# Designing a nanobody against archaeal Cas2

How can a binder cover greasy side chains and also satisfy the charges right beside them? That is the problem posed by this site on the archaeal CRISPR-associated endoribonuclease Cas2, a largely helical surface where aromatic and aliphatic residues lie near aspartates and an arginine.

Target sequence: MIKLYVVLAYDVQFNRTNIFKTFCRQYLTWVQNSVFEGELKPTQFTILKDTLEDMIIEGENVRIWAIEDKKMLQLTCIGDSTPEKSNFI

Starting nanobody: EVQLVESGGGVVQPGGSLRLSCVASRITLSNDAIAWYRQTPGNQRDWLATIIFGGSPFYADSVKGRFTVSRDNAKNTVYLQMNSLRPEDTALYYCRDKDNDYWGQGTLVTVSS

Backbone model:
């Protein structure tokens, strides 16, 4: 399989969070705050990265983790603040 | 071989409007992410807007509300509608196909009284 499992977190100016959230939701699933995750084809991942490079300004950053085998990533959630799955259905 | 060609640049008064076109040969733009940039001498190329397949266009803060990107798949063309132009919008404007990383040669926009 040629898909990547991606986790993305951005740290941008407060007045700019909406544009980043709107863009990232077209590729990934919102998790919490400025954190997104999901599976992407390599071509989608390239567009995601290139577009974020265009959008950010000095002082902002994006961190992206990508892994080919999702099963190697162990997710543990603590607390009851999981974003309601309604963001995605 | 593959060519992106920008057109529609010219001289316009402040407050005026122009519509730029980006036409592709030998590739189809309809499913690609297409972006517009501009550059003034001695400065970095500035990102202005991106339109992606199936999504709403995104704009840099400096042009949001004044510029609109649209796509005409029948003509294999992406447009940049520029309204309320200001002298600081004077620049060489480029389109780019982000899926294939092709650039046009640019079209000059001059906003002056």
């Amino acid at each position: 399989m040629i898909k990547l499992y991606v986790v993305l977190a951005y740290d941008v100016q407060f007045n700019r969070t909406n544009i980043f959230k709107t863009f990232c939701r077209q590729y990934l699933t919102w998790v919490q705050n400025s954190v997104f995750e999901g599976e992407l084809k390599p071509t989608q991942f390239t567009i995601l990265k290139d577009t974020l490079e265009d959008m950010i300004i000095e002082g902002e950053n994006v961190r992206i983790w990508a892994i080919e085998d999702k099963k190697m990533l162990q997710l543990t959630c603590i607390g009851d603040s999981t974003p309601e799955k309604s963001n995605f259905i | 071989e593959v060519q992106l060609v920008e057109s529609g640049g010219g001289v316009v008064q402040p407050g005026g409007s122009l519509r730029l076109s980006c036409v592709a040969s030998r590739i189809t733009l309809s499913n690609d992410a297409i972006a517009w940039y501009r550059q003034t001498p001695g400065n970095q190329r500035d990102w202005l807007a991106t339109i992606i397949f199936g999504g709403s266009p995104f704009y840099a803060d400096s042009v949001k509300g004044r510029f609109t990107v649209s796509r005409d798949n029948a003509k294999n063309t992406v447009y940049l509608q520029m309204n309320s132009l200001r002298p600081e919008d004077t620049a060489l404007y480029y389109c780019r196909d982000k899926d294939n990383d092709y650039w046009g040669q640019g079209t000059l926009v001059t906003v002056s009284s």

Numbering runs sequentially along each chain, not by an antibody scheme. All structures and all shifts in binding described here come from computation, and none has been checked by experiment.

At the start, the binder's CDR2 loop lies against target T22, F23, Q26 and Y27, while CDR1 and CDR3 meet target I47. CDR3 also forms salt bridges to target D50 and D54. From the framework, binder Y37 hydrogen-bonds to target D54, binder W47 packs against target D54 and M55, and binder D61 pairs with target R16.

Every change is made in the binder, and each design is built from and compared with the best design so far.

## Design 1: Y59S and K98W

Y59 in CDR2 grazes target I19. K98 in CDR3 lies against target D50 and T51, hydrogen-bonds to T51 and forms salt bridges with D50 and D54. What happens with a small serine and a bulky tryptophan in their places?

Result: The design ranks far lower, and no reliable binding arrangement emerges. Tryptophan cannot pair with the aspartates, a plausible cause, though Y59S may contribute.

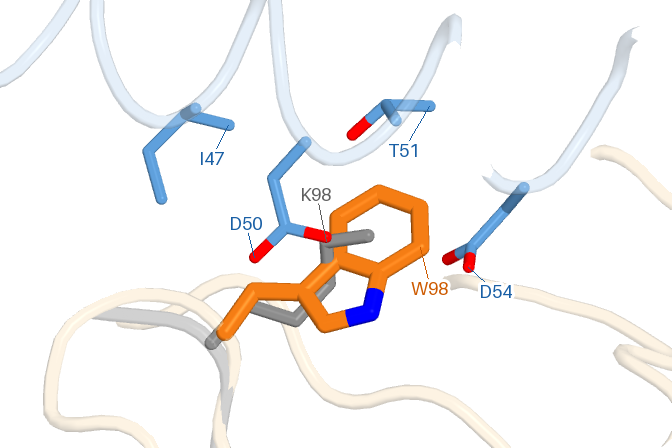
K98W overlaid on the earlier pose near target D50, T51 and D54, with the old side chain gray, the new one orange and target residues blue. Throughout, dashed lines are the polar contacts of just the one model drawn; a bond that most other predictions lack is treated as absent in the text.

## Design 2: I52P and F58Y

In CDR2, I52 rests on target Q26 and Y27, and F58 on target T22, F23 and Q26. How does this patch respond to a proline and an added hydroxyl?

Result: The pair comes out far behind in the prediction, with no dependable pose. Proline may distort the loop, or the hydroxyl may be awkward to bury.

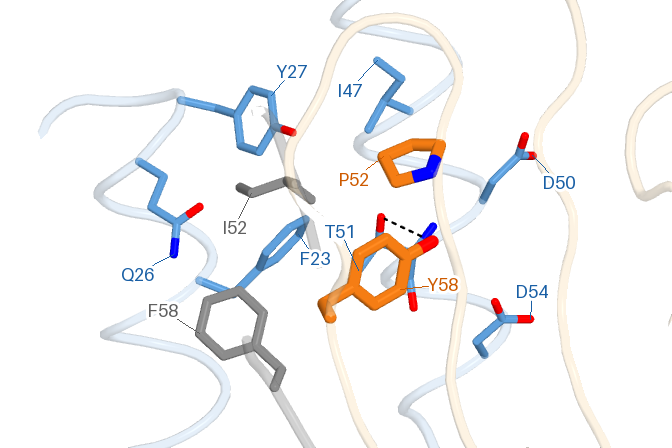
I52P and F58Y with target F23, Q26 and Y27.

## Design 3: D99Y

D99 in CDR3 sits against target I47. What does exchanging an acid for an aromatic ring do here?

Result: The change is predicted to stabilize the complex and is carried forward. Y99 packs against both T43 and I47 of the target, probably covering that nonpolar surface better than a short carboxylate can. Elsewhere, binder I52 trades target Q26 for F23, the backbone of binder S56 gains a hydrogen bond to Q26, and binder K98 loses its hydrogen bond to target T51.

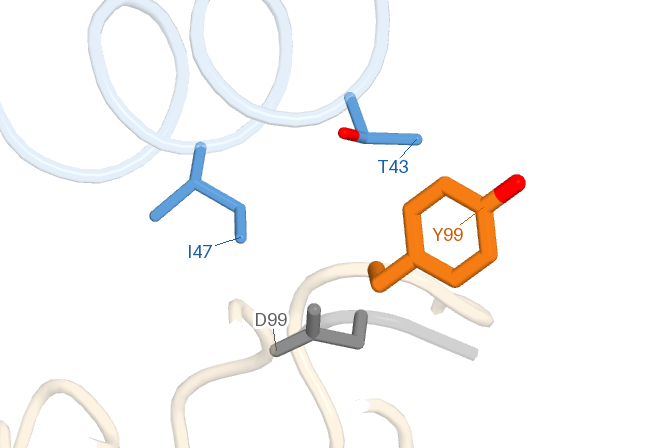
D99Y beside target T43 and I47.

## Design 4: R96M and Y99W

R96 in CDR3 forms a salt bridge with target D50, and Y99 covers target T43 and I47. What if both become more hydrophobic?

Result: This design ranks much lower, and its placement on the target is uncertain. Losing the charge pair is a likely cost, although the larger ring could also interfere.

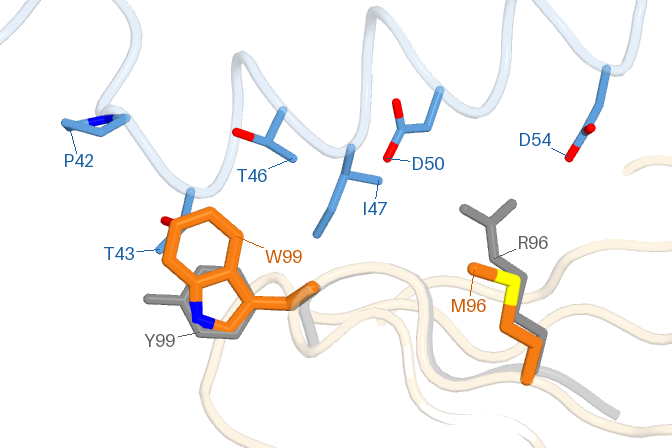
R96M and Y99W near target T43, T46, I47 and D50.

## Design 5: I34V, I52L and S56A

I34 in CDR1 has no lasting target contact. I52 lies on target F23 and Y27, and S56 in CDR2 hydrogen-bonds through its backbone to target Q26. What do these conservative changes add up to?

Result: Together they come out ahead in the prediction, and all are kept. L52 packs on target F23 and Q26, A56 only brushes Q26, and V34 stays out of contact. Binder F58 now also reaches target I19. Better nonpolar packing may outweigh the lost hydrogen bond, but no single change can be credited.

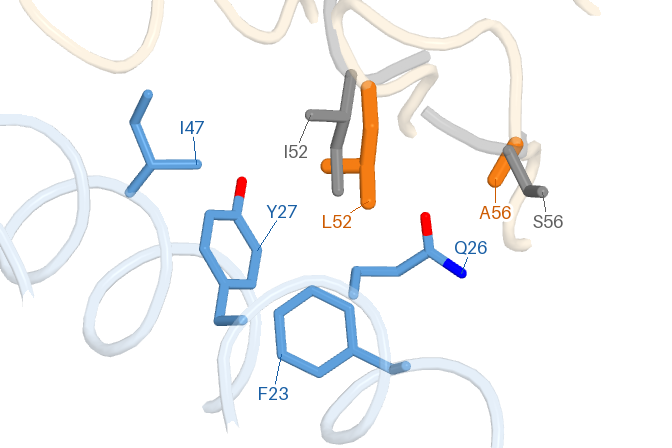
I52L and S56A near target F23, Q26 and Y27.

## Design 6: V34I and F53N

Neither V34 nor F53, in CDR2, holds a steady contact with the target. Does it matter if position 34 returns to isoleucine and position 53 turns polar?

Result: The design ranks higher and becomes the best design so far. The new residues make no steady contact either, so their contacts do not explain the gain.

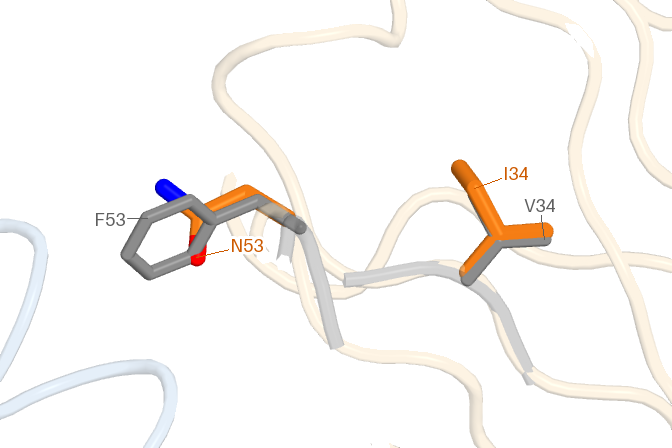
V34I and F53N, with no target residue close enough to draw.

## Design 7: Y99E

In the best design so far, Y99 lies across target T43, T46 and I47. How does glutamate compare?

Result: The ranking is essentially unchanged, and Y99 stays. E99 keeps T43 and I47 but not T46, and binder K98 stops packing on target D50. Glutamate's methylene groups may supply enough packing, so a ring seems optional.

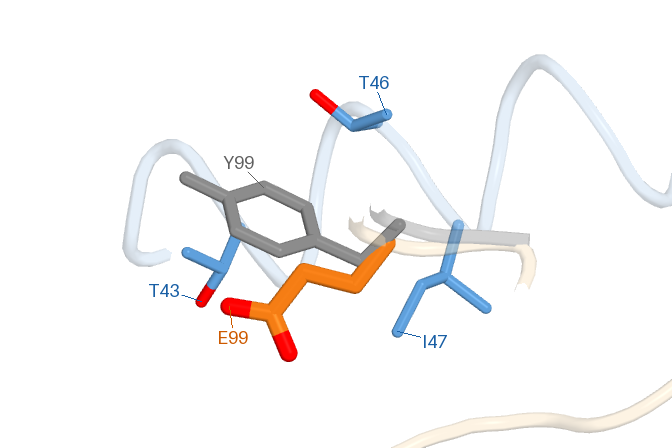
Y99E beside target T43, T46 and I47.

## Design 8: L52N, R96V and Y99R

L52 now packs against target F23, Q26 and Y27. R96 pairs with target D50, and Y99 covers target T43, T46 and I47. Can position 52 turn polar while the positive charge moves from 96 to 99?

Result: The changes are predicted to destabilize the complex greatly, leaving no credible pose. An amide facing aromatic rings and a missing salt bridge are both plausible causes.

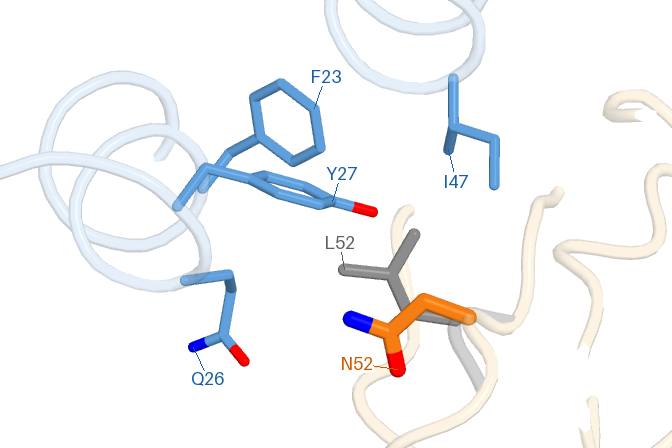
L52N overlaid on the earlier pose near target F23, Q26 and Y27.

## Design 9: L52I, A56S and Y99E

L52 contacts target F23, Q26 and Y27, A56 skims Q26, and Y99 spans target T43, T46 and I47. What follows from restoring the original residues at 52 and 56, with glutamate at 99?

Result: The combination falls far behind in the prediction. I52 lacks the Y27 contact, S56 only skims Q26, and E99 retains just I47. Binder F58 also loses target Q26, suggesting looser packing in both loops.

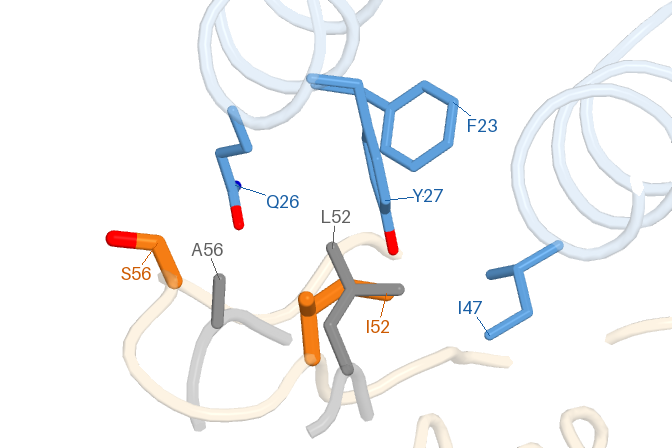
L52I and A56S near target F23, Q26 and Y27.

## Design 10: L52I and A56S

The same CDR2 changes replace L52, on target F23, Q26 and Y27, and A56, at the edge of Q26. How do they fare with Y99 in place?

Result: This design also ranks far lower, so the drop does not require glutamate. I52 packs only on F23, while S56 still grazes Q26. Reduced coverage by position 52 is the likelier explanation.

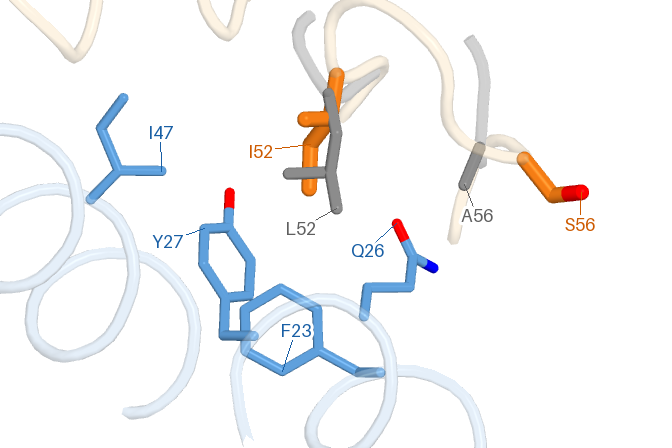
L52I and A56S shown with target F23, Q26, Y27 and I47.

## Design 11: L52I and Y99E

Here A56 stays, while L52 (on target F23, Q26 and Y27) and Y99 (on target T43, T46 and I47) change. What does this pairing do?

Result: It is predicted to destabilize the complex markedly. I52 holds only Y27, and E99 keeps T43 and I47. Since Y99E alone was neutral, L52I is the probable cause. Isoleucine branches nearer the backbone than leucine and may be less able to span the patch.

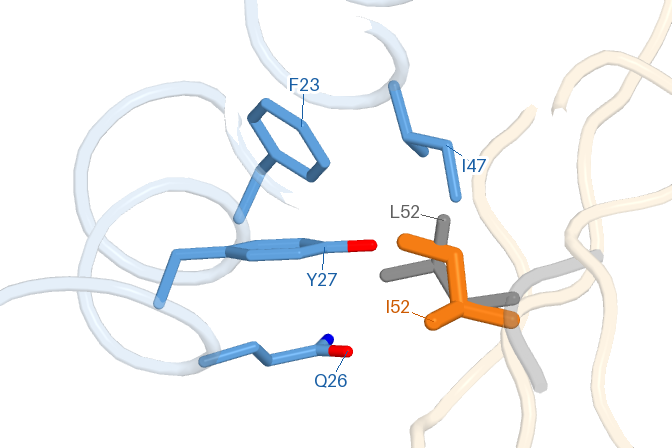
L52I near target F23, Q26 and Y27.

## Design 12: D32L, L52V and Y99R

D32 in CDR1 lightly touches target I47. L52 covers target F23, Q26 and Y27, and Y99 covers T43, T46 and I47. How do leucine, valine and arginine serve in these positions?

Result: The design ranks much lower. L32 has no steady contact, V52 merely brushes leucine's partners, and R99 packs only on I47. Valine looks too short, though the other changes may share the cost.

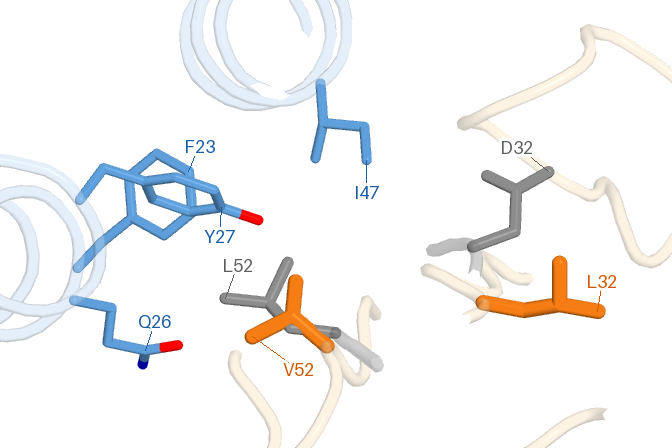
L52V and D32L near target F23, Q26, Y27 and I47.

## Design 13: L52F

L52 lies against the rings of target F23 and Y27, as well as Q26. How would a ring of its own fit?

Result: Phenylalanine comes out far behind in the prediction. F52 keeps F23 and Y27 but loses Q26, and binder A33 separates from target I47. The rigid ring may nudge the binder out of position, implying that shape matters as well as hydrophobicity.

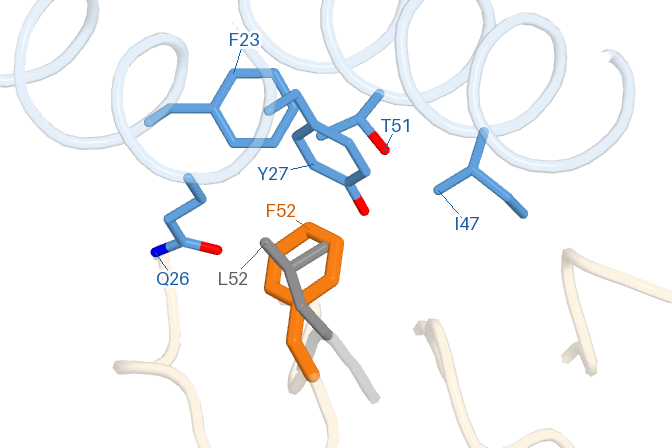
L52F near target F23, Q26, Y27 and I47.

## Design 14: T50D, F58Y and R96D

Binder T50 in CDR2 grazes target T51 and D54. F58 packs on target I19, T22, F23 and Q26, and R96 pairs with target D50. What is the effect of two new acids and a hydroxyl?

Result: A large destabilization is predicted, with no trustworthy pose. The new aspartates would probably repel the target's own, and the role of F58Y cannot be separated.

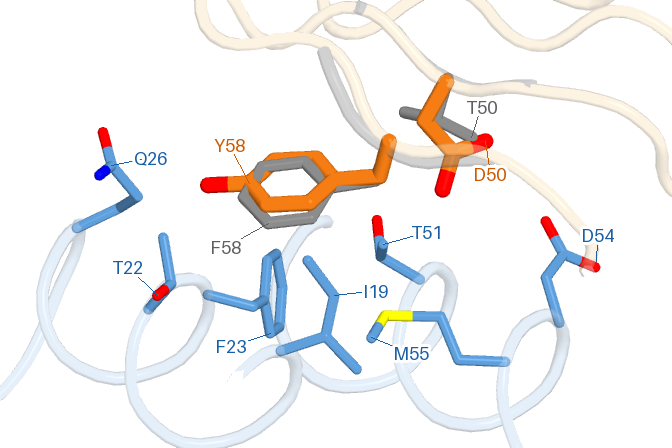
T50D and F58Y overlaid on the earlier pose near target I19, F23, T51 and D54.

## Design 15: F58W and Y99G

F58 lies on target I19, T22, F23 and Q26, and Y99 on target T43, T46 and I47. What if one ring grows and the other disappears?

Result: The design ranks far lower and has no well-defined placement. Tryptophan may crowd its helix, while glycine gives up side-chain packing and could loosen CDR3.

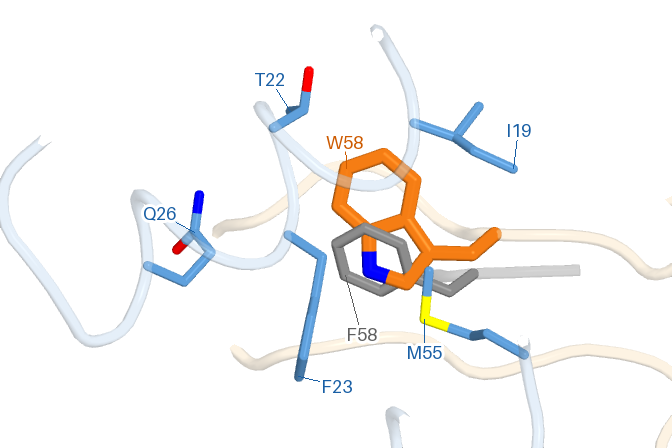
F58W near target I19, T22, F23 and Q26.

## Design 16: D32L, A56Y and F58W

D32 brushes target I47, A56 brushes target Q26, and F58 covers target I19, T22, F23 and Q26. How does the interface take added bulk at all three?

Result: The changes land far behind in the prediction, without a reliable pose. Large rings at both 56 and 58 may be more than this surface can accommodate.

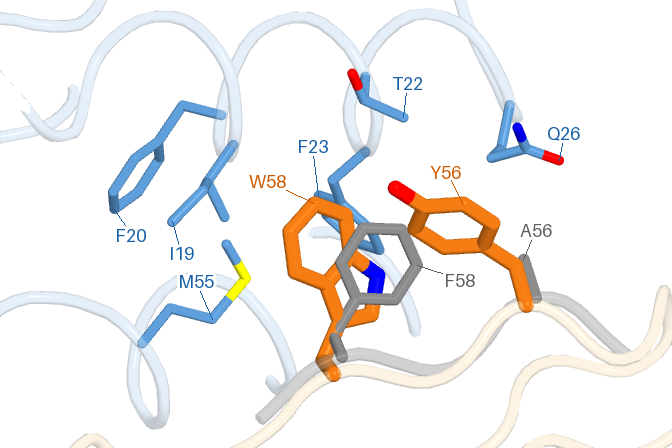
A56Y and F58W near target I19, T22, F23 and Q26.

## Design 17: L52F, F58A and R96V

L52 and F58 share target F23 and Q26, and R96 pairs with target D50. What happens when the ring moves from 58 to 52 and valine replaces arginine?

Result: The design ranks much lower, and no convincing pose is found. L52F was already costly alone, and removing the F58 ring and the salt bridge probably compounds it.

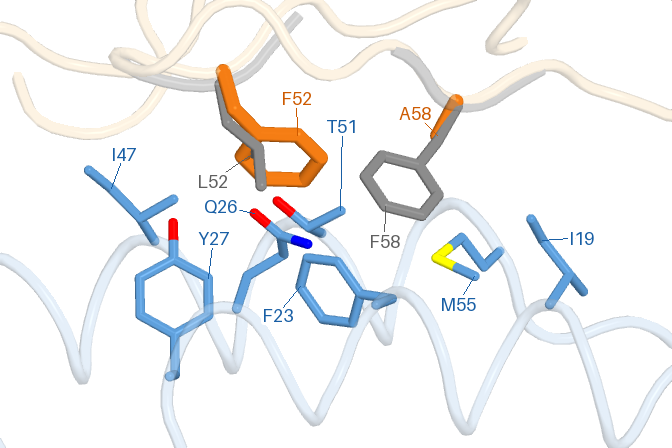
L52F and F58A overlaid on the earlier pose near target I19, F23, Q26 and Y27.

## Design 18: A56K and R96K

A56 just reaches target Q26, and R96 forms its salt bridge with target D50. How does lysine behave at each position?

Result: The pair is predicted to destabilize the complex substantially. K96 preserves the salt bridge, K56 packs on Q26, and binder K98 gains a hydrogen bond to the backbone of target D50. However, binder A33 loses target I47 and binder F58 loses Q26. Either lysine may shift the binder enough to spoil that packing.

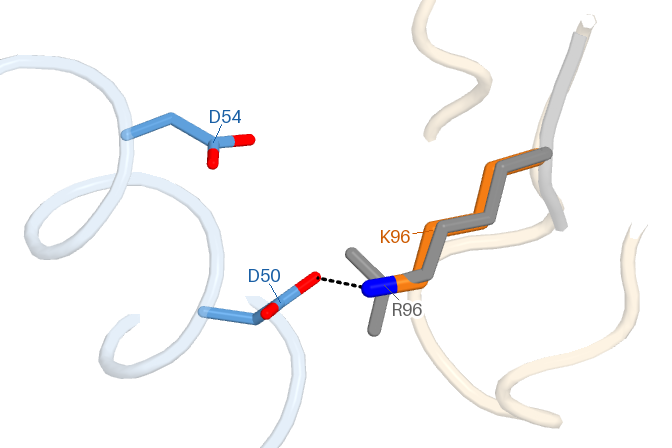
R96K beside target D50 and D54.

## Design 19: A33Y and K98L

A33 in CDR1 packs on target I47. K98 lies against target D50 and T51 and forms salt bridges with D50 and D54. What do tyrosine and leucine offer here?

Result: The design comes out far behind in the prediction, with its pose unresolved. Tyrosine may not fit where alanine does, and leucine cannot balance the aspartates.

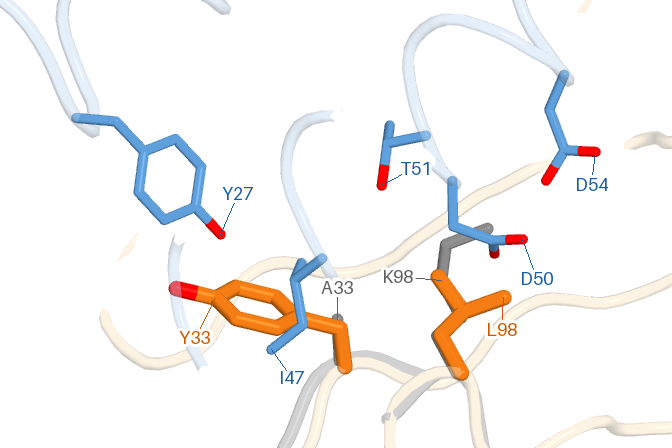
A33Y and K98L overlaid on the earlier pose near target I47, D50, T51 and D54.

## What this target wants from a binder

The best design overall is design 6, which differs from the start by I52L, F53N, S56A and D99Y. It ranks far higher than the starting nanobody, and its modelled interface is moderately confident.

Final sequence: EVQLVESGGGVVQPGGSLRLSCVASRITLSNDAIAWYRQTPGNQRDWLATILNGGAPFYADSVKGRFTVSRDNAKNTVYLQMNSLRPEDTALYYCRDKYNDYWGQGTLVTVSS

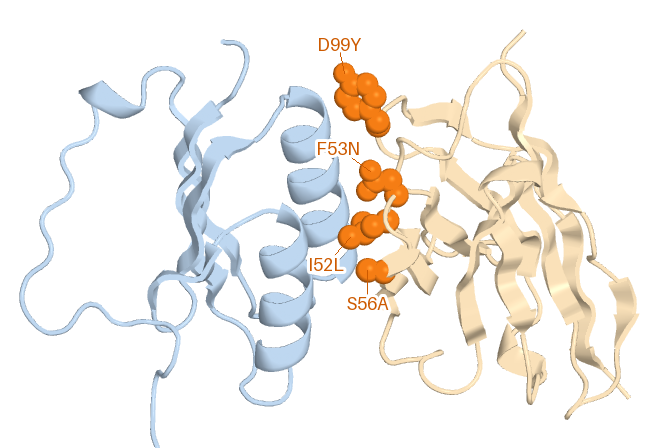
The final complex, with the target pale blue, the binder pale orange and side chains that differ from the start as orange spheres.

Against target I19, T22, F23, Q26 and Y27, the predictions favor closely fitted nonpolar side chains: leucine at binder position 52 and phenylalanine at 58. The case for leucine is more direct, because position 58 never changed alone. Near target I47, they favor keeping a small alanine at 33 and having a side chain at 99 long enough to reach target T43, with tyrosine and glutamate ranking alike.

Opposite target D50 and D54, the predictions favor retaining binder R96 and K98, although neither was changed in isolation. Framework residues Y37, W47 and D61 complete the interface and were never varied.

The changes to avoid, by these predictions, are phenylalanine or the β-branched isoleucine and valine at 52, and combinations that add bulk at 33, 56 or 58, remove the CDR3 positive charges, or place acids facing the target's aspartates.